# Nanobody substitutions against a DUF2246 domain containing protein

The target is a DUF2246 domain containing protein from Arthropoda.

Target sequence: MPNPQSFIEEQQENLHCEAHECPLLLVKDFQELFPHSNVNLANGLTVLTITHKTENDMSVWSKEVNLEREKLLEKFVSTAQRMCVYLKETQRMCVYLKESGYWADFVDPSSGRPYYGDYTPATFFETDDRYRRFGFEIEDLGCCKVVSHKRWGTNAFVGALFTNATHNSDVVQRLVITLDD

Starting nanobody, numbered sequentially along the chain: DVQLVESGGGLVQAGGSLRVSCAASGRTFILLAMGWFRQAPGKEREFVAAINLITDKTYYADSVKGRFTISRDSAKNTVYLQMNSLKPEDTAVYYCAAADWLRRDGRMLTSDVAYWGQGTQVTVSS

Backbone model:
Amino acid sequence: MPNPQSFIEEQQENLHCEAHECPLLLVKDFQELFPHSNVNLANGLTVLTITHKTENDMSVWSKEVNLEREKLLEKFVSTAQRMCVYLKETQRMCVYLKESGYWADFVDPSSGRPYYGDYTPATFFETDDRYRRFGFEIEDLGCCKVVSHKRWGTNAFVGALFTNATHNSDVVQRLVITLDD
Amino acid sequence: DVQLVESGGGLVQAGGSLRVSCAASGRTFILLAMGWFRQAPGKEREFVAAINLITDKTYYADSVKGRFTISRDSAKNTVYLQMNSLKPEDTAVYYCAAADWLRRDGRMLTSDVAYWGQGTQVTVSS
């Protein structure tokens, strides 16, 4: 009864999701990315890091690396959009019918800018030094920087999603569990 | 609340194919997983397949791997189960299931399911 395609479909996409309470020192920085959000980020900001393990070493410059990066960027955007819909539609525990849920947005890793929010001069690129506060290392290769994941090293592609839902809330933890491989 | 409505069940000969559908309506944004269970007469409801609504990753019971394919149409909040190479032992009521989380290995337990459909009968004749 075996089907070779079922083995291909069962090949794991290695995905790691972590929820972090944004350090107070960084909240102002990220407020500059999202100046027109409908919420006061000083009351709490959660950063969800979404990391794909890559087949290619992302510290290497090649056509294969570029193709993989483009593929994973598309996957990240699709995943982050769905996470934002979930977060935006989940009702807050405050029971006012006019409140529709949490605020959420993400950063396009290639442009470093908000996906839903308006253009800002502030950026958060996939190799931004501030990823060190979210469990990553940043390696300087002279010509460029590359993110290093605690499990996968430079075989990693990371994106970030931002929300005012608390990092340890049921709504965030359900996303973390559902995404984490 | 969420409502799940199955359709597409019926009678089919062994070796044949059938596709069942599950349309979700209501507060569907709370769902992170959808899937299918089946129950033959006198047996417990068993897991068949699931799809992660965030990543589109799919999972299958060993008994259906390679024969069944779960997929979805995100625009219509509809999940499909394409059943090929059907056997008489696939005869069961097929239930759509939805949950607000999914286990890391993709297996849904009946206790994980937040919403059930009413079921659609699939009968495979020899």
């Amino acid at each position: 009864m075996p089907n070779p395609q079922s083995f291909i479909e069962e090949q794991q996409e290695n995905l790691h999701c972590e929820a972090h309470e944004c350090p107070l020192l960084l909240v102002k920085d990220f407020q500059e990315l999202f100046p027109h959000s409908n919420v006061n980020l000083a009351n709490g900001l959660t950063v969800l890091t979404i990391t794909h393990k890559t087949e290619n070493d992302m510290s290497v410059w090649s056509k294969e690396v570029n193709l993989e990066r483009e593929k994973l960027l598309e996957k990240f955007v699709s995943t982050a959009q769905r996470m934002c819909v979930y977060l935006k539609e989940t009702q807050r525990m405050c029971v006012y019918l006019k409140e529709s849920g949490y605020w959420a947005d993400f950063v396009d890793p290639s442009s470093g800018r908000p996906y839903y929010g308006d253009y800002t001069p502030a950026t958060f690129f996939e190799t931004d030094d501030r990823y060190r506060r979210f469990g990553f290392e940043i390696e300087d290769l002279g010509c460029c920087k590359v993110v290093s994941h605690k499990r996968w090293g430079t075989n990693a592609f990371v994106g970030a999603l931002f929300t005012n839902a608390t990092h340890n809330s049921d709504v965030v933890q359900r996303l973390v569990i559902t995404l984490d491989d | 609340d969420v409502q799940l409505v199955e359709s597409g069940g019926g009678l089919v000969q062994a070796g044949g194919s059938l596709r069942v559908s599950c349309a979700a309506s209501g507060r569907t944004f709370i769902l992170l997983a959808m899937g299918w269970f089946r129950q033959a007469p006198g047996k417990e409801r068993e897991f068949v397949a699931a799809i992660n609504l965030i990543t589109d990753k799919t999972y299958y019971a060993d008994s259906v791997k390679g024969r069944f394919t779960i997929s979805r149409d995100s625009a219509k909040n509809t999940v499909y189960l394409q059943m090929n190479s059907l056997k008489p032992e696939d005869t069961a009521v097929y239930y759509c299931a939805a949950a607000d989380w999914l286990r890391r290995d993709g297996r849904m337990l009946t206790s994980d399911v937040a919403y059930w459909g009413q079921g659609t009968q699939v009968t495979v004749s020899s």

Every structure and binding effect described here is predicted by computation, and none has been measured at the bench.

## L32Q

Replacing L32, in the nanobody's CDR1, with glutamine decreases predicted affinity relative to the starting design, our initial reference. The leucine nestles against the target's helical residues Y86, R174, L175 and T178. Glutamine is similar in size but ends in a polar amide, which probably suits this largely nonpolar contact poorly. The candidate cannot be placed reliably on the target, and we keep leucine.

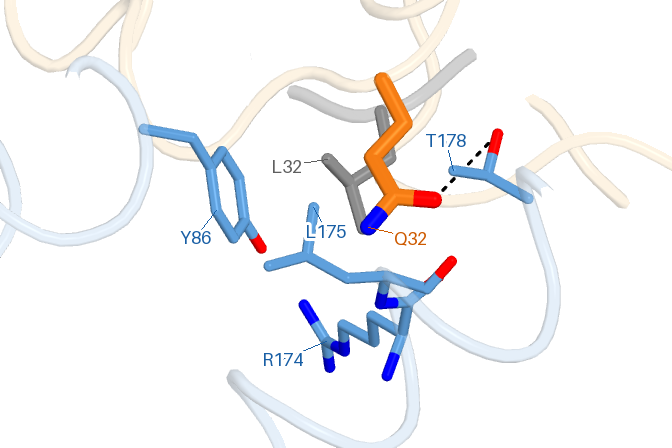
L32Q is shown with the old side chain in gray, the new one in orange, and target residues Y86, R174, L175 and T178 in blue. The close-ups each come from a single predicted structure, whose polar contacts are dashed; some don't hold up in repeat predictions, and the text doesn't count them.

## L32R/T55L

The L32R/T55L candidate is expected to be a weaker binder. It puts a long, charged side chain in place of the well-packed L32 and also changes T55 in CDR2, which only grazes target L15, R82 and L179. No dependable binding geometry emerges. Arginine is the likelier culprit on chemical grounds, but this pair cannot separate the effects, and neither substitution is kept.

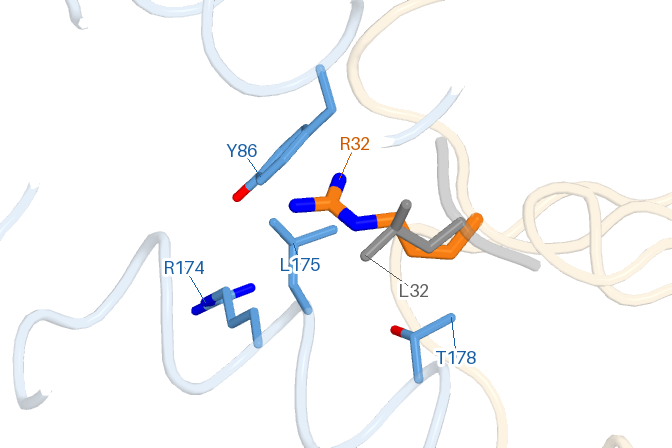
L32R is shown among target residues Y86, R174, L175 and T178.

## K57D/L102I

Together, K57D in CDR2 and L102I in CDR3 are predicted to destabilize the complex. In the reference, K57 forms a salt bridge with target D181, and the backbone of L102 hydrogen-bonds to target T178. Isoleucine could in principle keep a backbone bond, whereas aspartate would face a like charge. Repulsion is plausible, though the candidate's placement is too uncertain to confirm it. The reference stands.

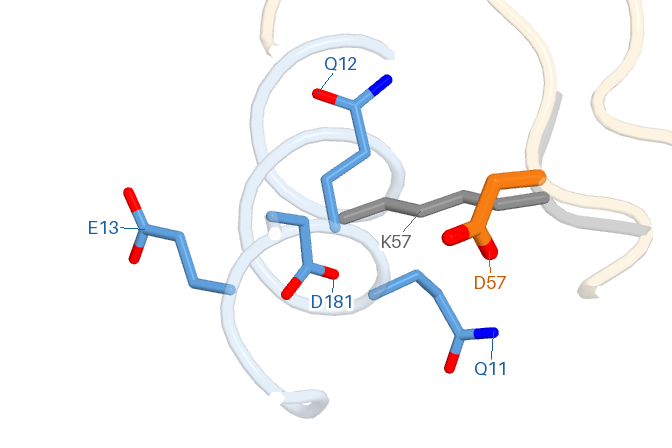
K57D appears beside target residues Q11, Q12, E13 and D181.

## K57I

With K57I alone, predicted affinity decreases. Isoleucine cannot pair with D181, the acidic last residue of the target chain, and a branched hydrocarbon is probably a poor match for such polar surroundings. The model does not settle on a trustworthy complex, so the new contacts are unknown and lysine stays.

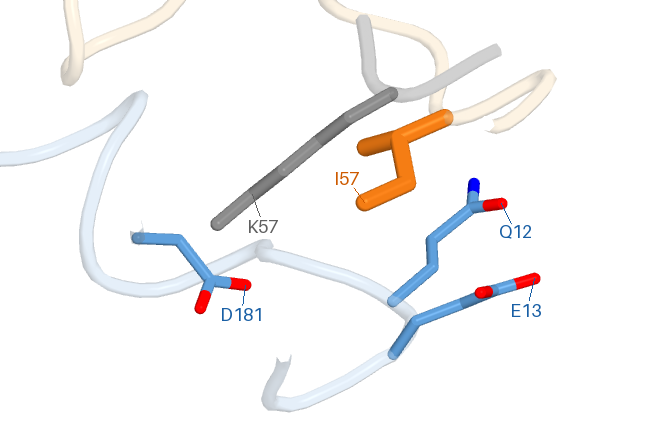
K57I is drawn with target residues Q12, E13 and D181.

## D100L

The CDR3 substitution D100L is predicted to stabilize the complex. D100 both rests against target R174 and forms a salt bridge with it, while leucine keeps only the packing. The nanobody also shifts, and its R104 loses a salt bridge to target D180.

Why might giving up charge pairs help? Arginine has a hydrocarbon stem that leucine can cover, and bringing aspartate into an interface means stripping water from it. That trade, or the shift itself, may account for the gain. The D100L candidate becomes the reference.

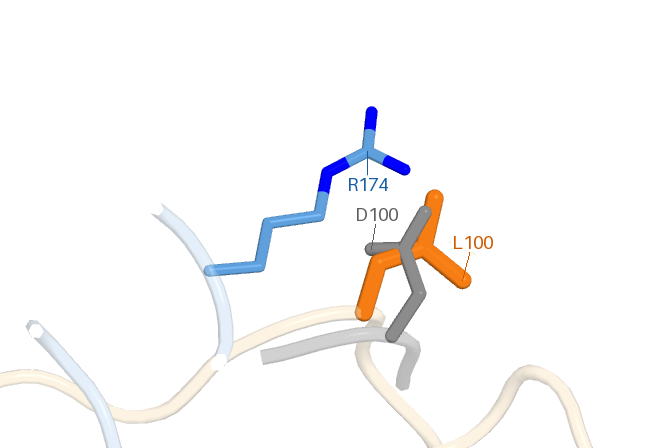
D100L is shown next to target R174.

## L32D

On the new reference, L32D brings a large decrease in predicted affinity. Aspartate branches much as leucine does, but it would place a charge against target Y86, L175 and T178. The neighboring positive charge of target R174 apparently does not compensate. No credible binding mode is found, and the substitution is dropped.

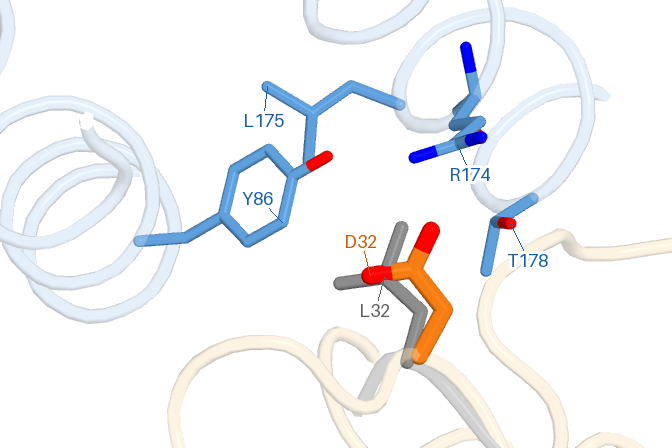
L32D is laid onto the reference pose, with target residues Y86, R174, L175 and T178.

## L102M

Predicted affinity is essentially unchanged by L102M. Although the nanobody moves, methionine makes the same backbone hydrogen bond to target T178 as leucine. A main-chain contact need not depend much on which of two similar side chains is attached, which probably explains the tolerance. The reference retains L102.

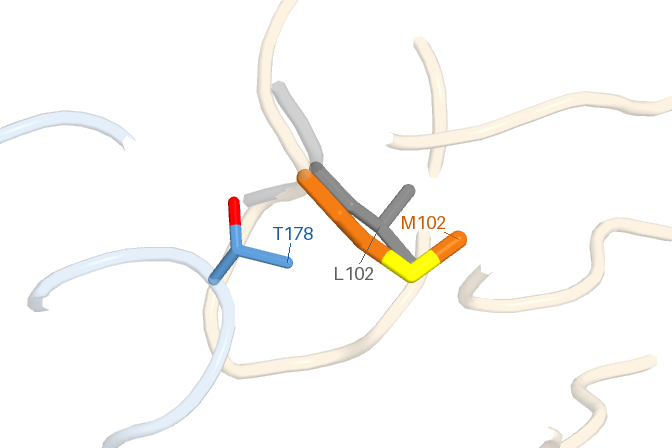
L102M appears alongside target T178.

## W101R/L102A

Combining W101R and L102A in CDR3 gives what is expected to be a weaker binder. W101 lies against target R174 and I177, whereas arginine finds no lasting partner, perhaps because R174 repels it. A102 touches target T178 but lacks the backbone hydrogen bond.

The changes spread as the nanobody repositions. Its I54 gains contact with target T178, but L32 parts from target L175 and T178, and L100 from target R174. We cannot assign the loss to either substitution alone, and both are set aside.

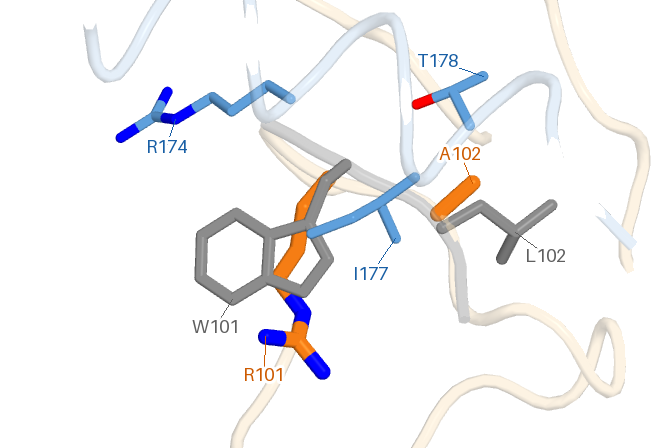
W101R and L102A are shown with target residues R174, I177 and T178.

## L32R

Taken alone on the D100L reference, L32R is predicted to destabilize the complex severely, so it needs no help from T55L to do harm. Arginine would have to fit a longer, charged side chain into leucine's place, right beside the target's own R174. Crowding and repulsion are reasonable suspects, though there is no reliable structure to check them against. L32 remains.

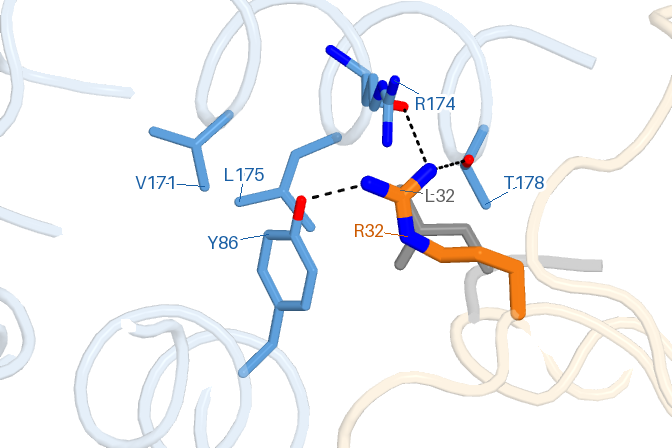
L32R is drawn with target residues Y86, V171, R174, L175 and T178.

## L32Y

The L32Y candidate is expected to be a much weaker binder and is not kept. Tyrosine is uncharged, so charge cannot be the only constraint here. Its rigid ring and hydroxyl may simply not fit where leucine meets target Y86, R174, L175 and T178. How this candidate would sit on the target is unresolved.

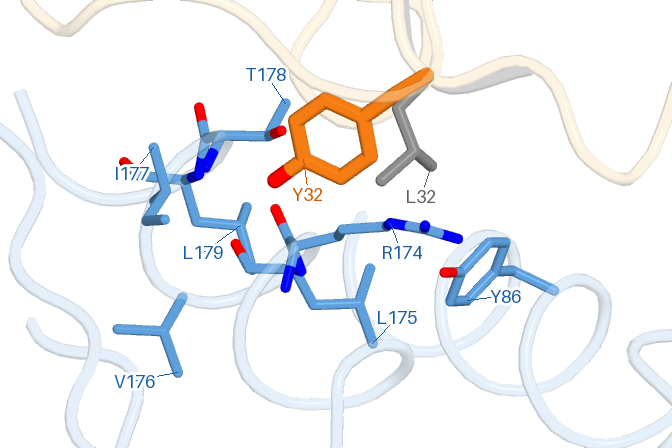
L32Y is superimposed on the reference pose, near target Y86 and residues R174 through L179.

## F29W/R104K

Pairing F29W in CDR1 with R104K in CDR3 leaves predicted affinity about where it was. F29 contacts target E89 and T90; tryptophan stays against E89 and hydrogen-bonds to its backbone, but gives up T90. Lysine preserves R104's contact with target D181 and avoids its close approach to the like-charged target R151. These exchanges may be small or may cancel, and the reference is unchanged.

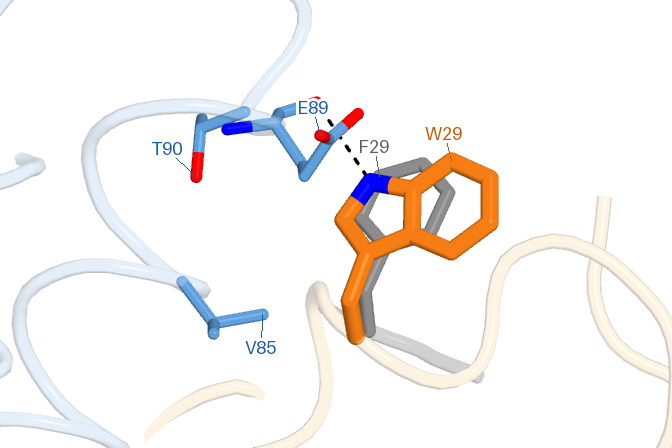
F29W is shown beside target residues V85, E89 and T90.

## F29Y

With F29Y, the nanobody is expected to bind about as well as the reference. The tyrosine ring lies against target E89 and T90 just as phenylalanine does, and the added hydroxyl brings no new interaction. This position seems to accept different aromatic rings, and we continue with F29.

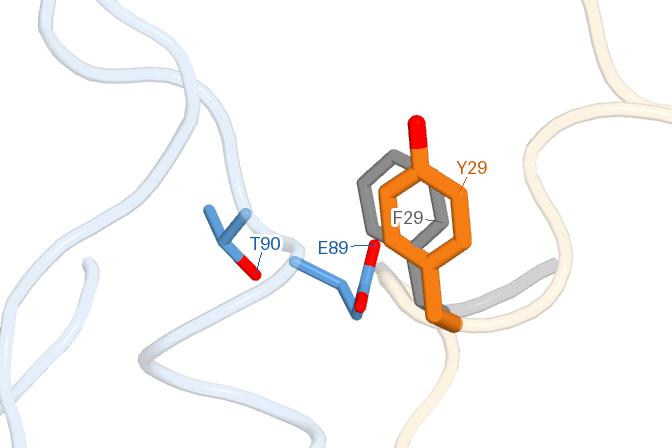
F29Y appears with target residues E89 and T90.

## D105S

Predicted affinity increases with D105S in CDR3. Neither aspartate nor serine touches the target consistently, so direct contacts do not explain the gain. The nanobody does shift. Removing a negative charge might alter the loop's shape or ease its approach to the target's acidic end, but that is conjecture. The reference now carries D100L/D105S.

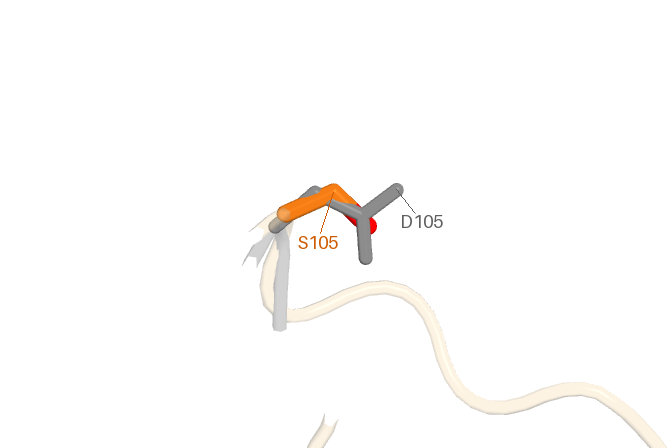
D105S is shown with no target residue close enough to draw.

## N52Y

In CDR2, N52Y is predicted to destabilize the complex greatly. Asparagine hydrogen-bonds to the backbone of target T178, while the much larger tyrosine loses that bond and merely brushes target R174 and L175.

The nanobody resettles, gaining a backbone hydrogen bond from L53 to target R82 and a contact between I54 and target M83. In return, L32 leaves target T178, I54 leaves target L179, and K57 loses its salt bridge to target D181. The compact amide therefore appears to help hold the interface in register, and we keep it.

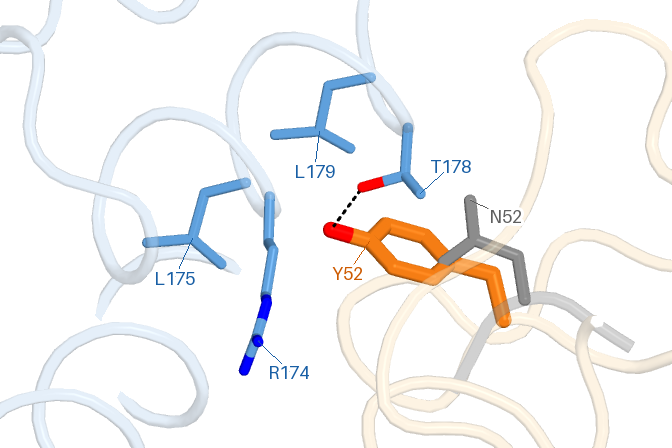
N52Y is drawn with target residues R174, L175, T178 and L179.

## L32M

The L32M candidate is expected to be a weaker binder. Methionine still reaches target Y86, L175 and T178, but no longer R174. Nearby, the nanobody's I54 trades its packing against target R82 and L175 for T178, and L102 loses its backbone hydrogen bond to T178. Hydrophobicity alone seems insufficient, and leucine's branched shape probably helps seat its neighbors. The reference holds.

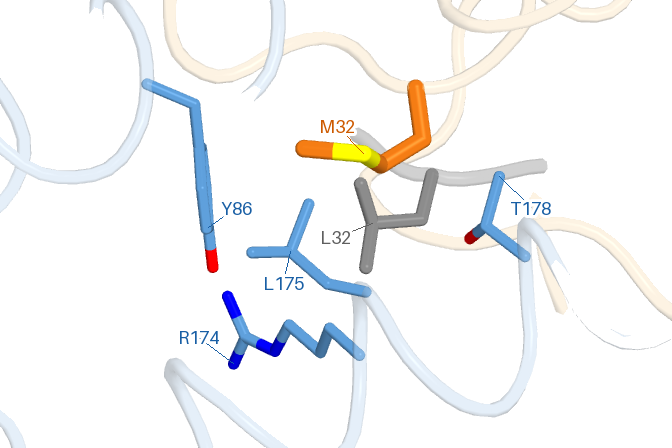
L32M is shown among target residues Y86, R174, L175 and T178.

## K57H

K57H has no appreciable effect on predicted affinity. The nanobody shifts, and the salt bridge to target D181 gives way to a glancing contact. That bridge thus appears dispensable, at least in this background. Set beside the aspartate and isoleucine candidates, the result suggests a preference for a polar side chain without negative charge. Lysine is carried forward.

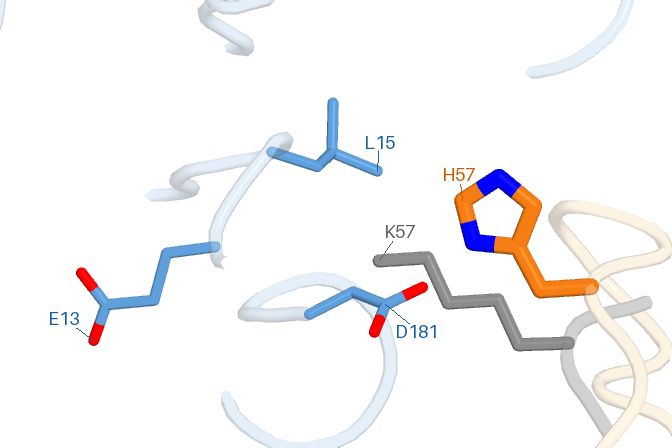
K57H appears beside target residues E13, L15 and D181.

## A99P

Introducing A99P in CDR3 decreases predicted affinity. Neither residue makes a persistent contact with the target, so the contacts offer no explanation. Proline restricts the backbone and removes an amide hydrogen, which could disturb the loop that presents the nanobody's L100 and W101. Alanine stays.

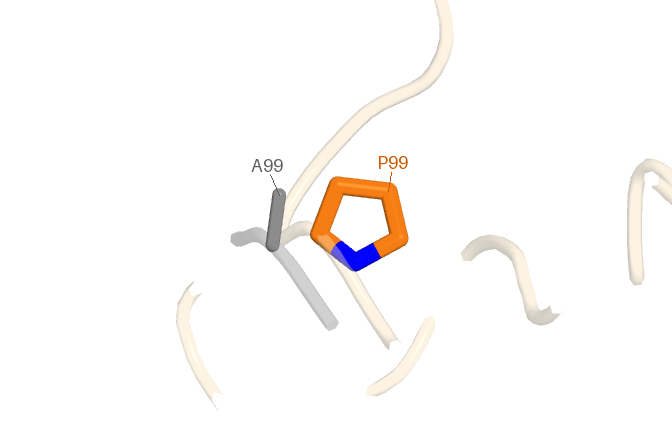
A99P is shown without target residues, as none lies close enough.

## T28I/W101F

T28I in CDR1 and W101F in CDR3 together yield what is expected to be a stronger binder. Position 28 has no consistent target partner before or after. Phenylalanine keeps tryptophan's contact with target R174 but loses I177, and the nanobody shifts. These contacts do not explain the gain, and neither substitution is tested alone, so the credit belongs to the pair. Both enter the reference.

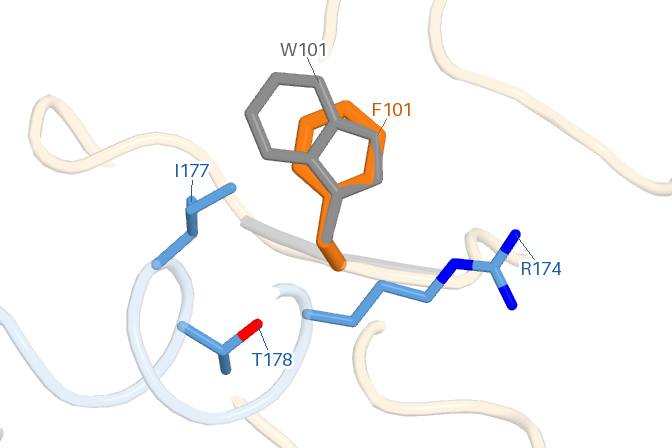
W101F is drawn with target residues R174, I177 and T178.

## T28I/D100L/W101F/D105S

The best design overall carries T28I/D100L/W101F/D105S and is expected to be a much stronger binder than the starting nanobody, although its interface is modelled with only moderate confidence.

Final sequence: DVQLVESGGGLVQAGGSLRVSCAASGRIFILLAMGWFRQAPGKEREFVAAINLITDKTYYADSVKGRFTISRDSAKNTVYLQMNSLKPEDTAVYYCAAALFLRRSGRMLTSDVAYWGQGTQVTVSS

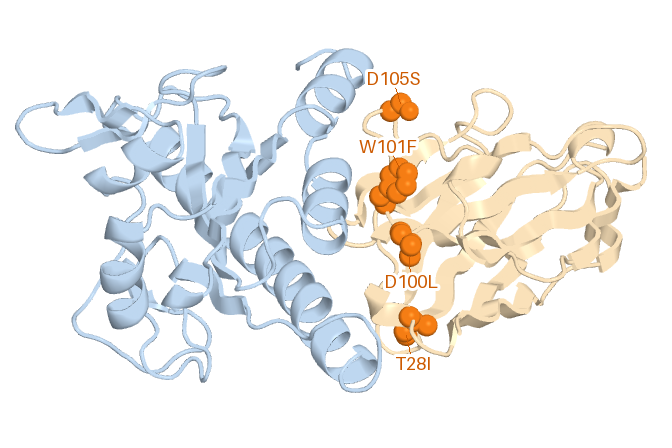
The whole final complex is shown with the target in pale blue, the nanobody in pale orange, and the T28I/D100L/W101F/D105S side chains as orange spheres.

## What the predictions favor against this target

The clearest preference is for leucine at nanobody position 32, against the helical surface formed by target Y86, R174, L175 and T178. Polar, charged and aromatic replacements all lower predicted affinity, as does methionine. Beside it, the models favor the small amide of N52 and the backbone of L102 as hydrogen-bond partners for target T178, with methionine also acceptable at 102.

Against target R174, the predictions favor nonpolar side chains: leucine over aspartate at nanobody position 100, and an aromatic ring at 101. In CDR2, I54 lies against target R82, L175 and L179 and bonds to R82 through its backbone, while D56 forms a salt bridge with R82. The framework's R72 remains near that same positive charge. None of these last three nanobody positions is varied, so their preferences are untested.

Other contacts look more forgiving. Nanobody position 29, finally against target V85 and E89, accepts tyrosine, and tryptophan when paired with R104K. K57 and R104 pair with target D181 and D180 respectively in the final model, though neither salt bridge appears essential. Serine is favored over aspartate at 105 despite having no regular target partner.

The predictions argue against replacing L32, or placing a bulky ring at 52, isoleucine at 57 or proline at 99. With less certainty, because each comes from a paired substitution, they also discourage setting like charges opposite the target, as with aspartate at 57 or arginine at 101.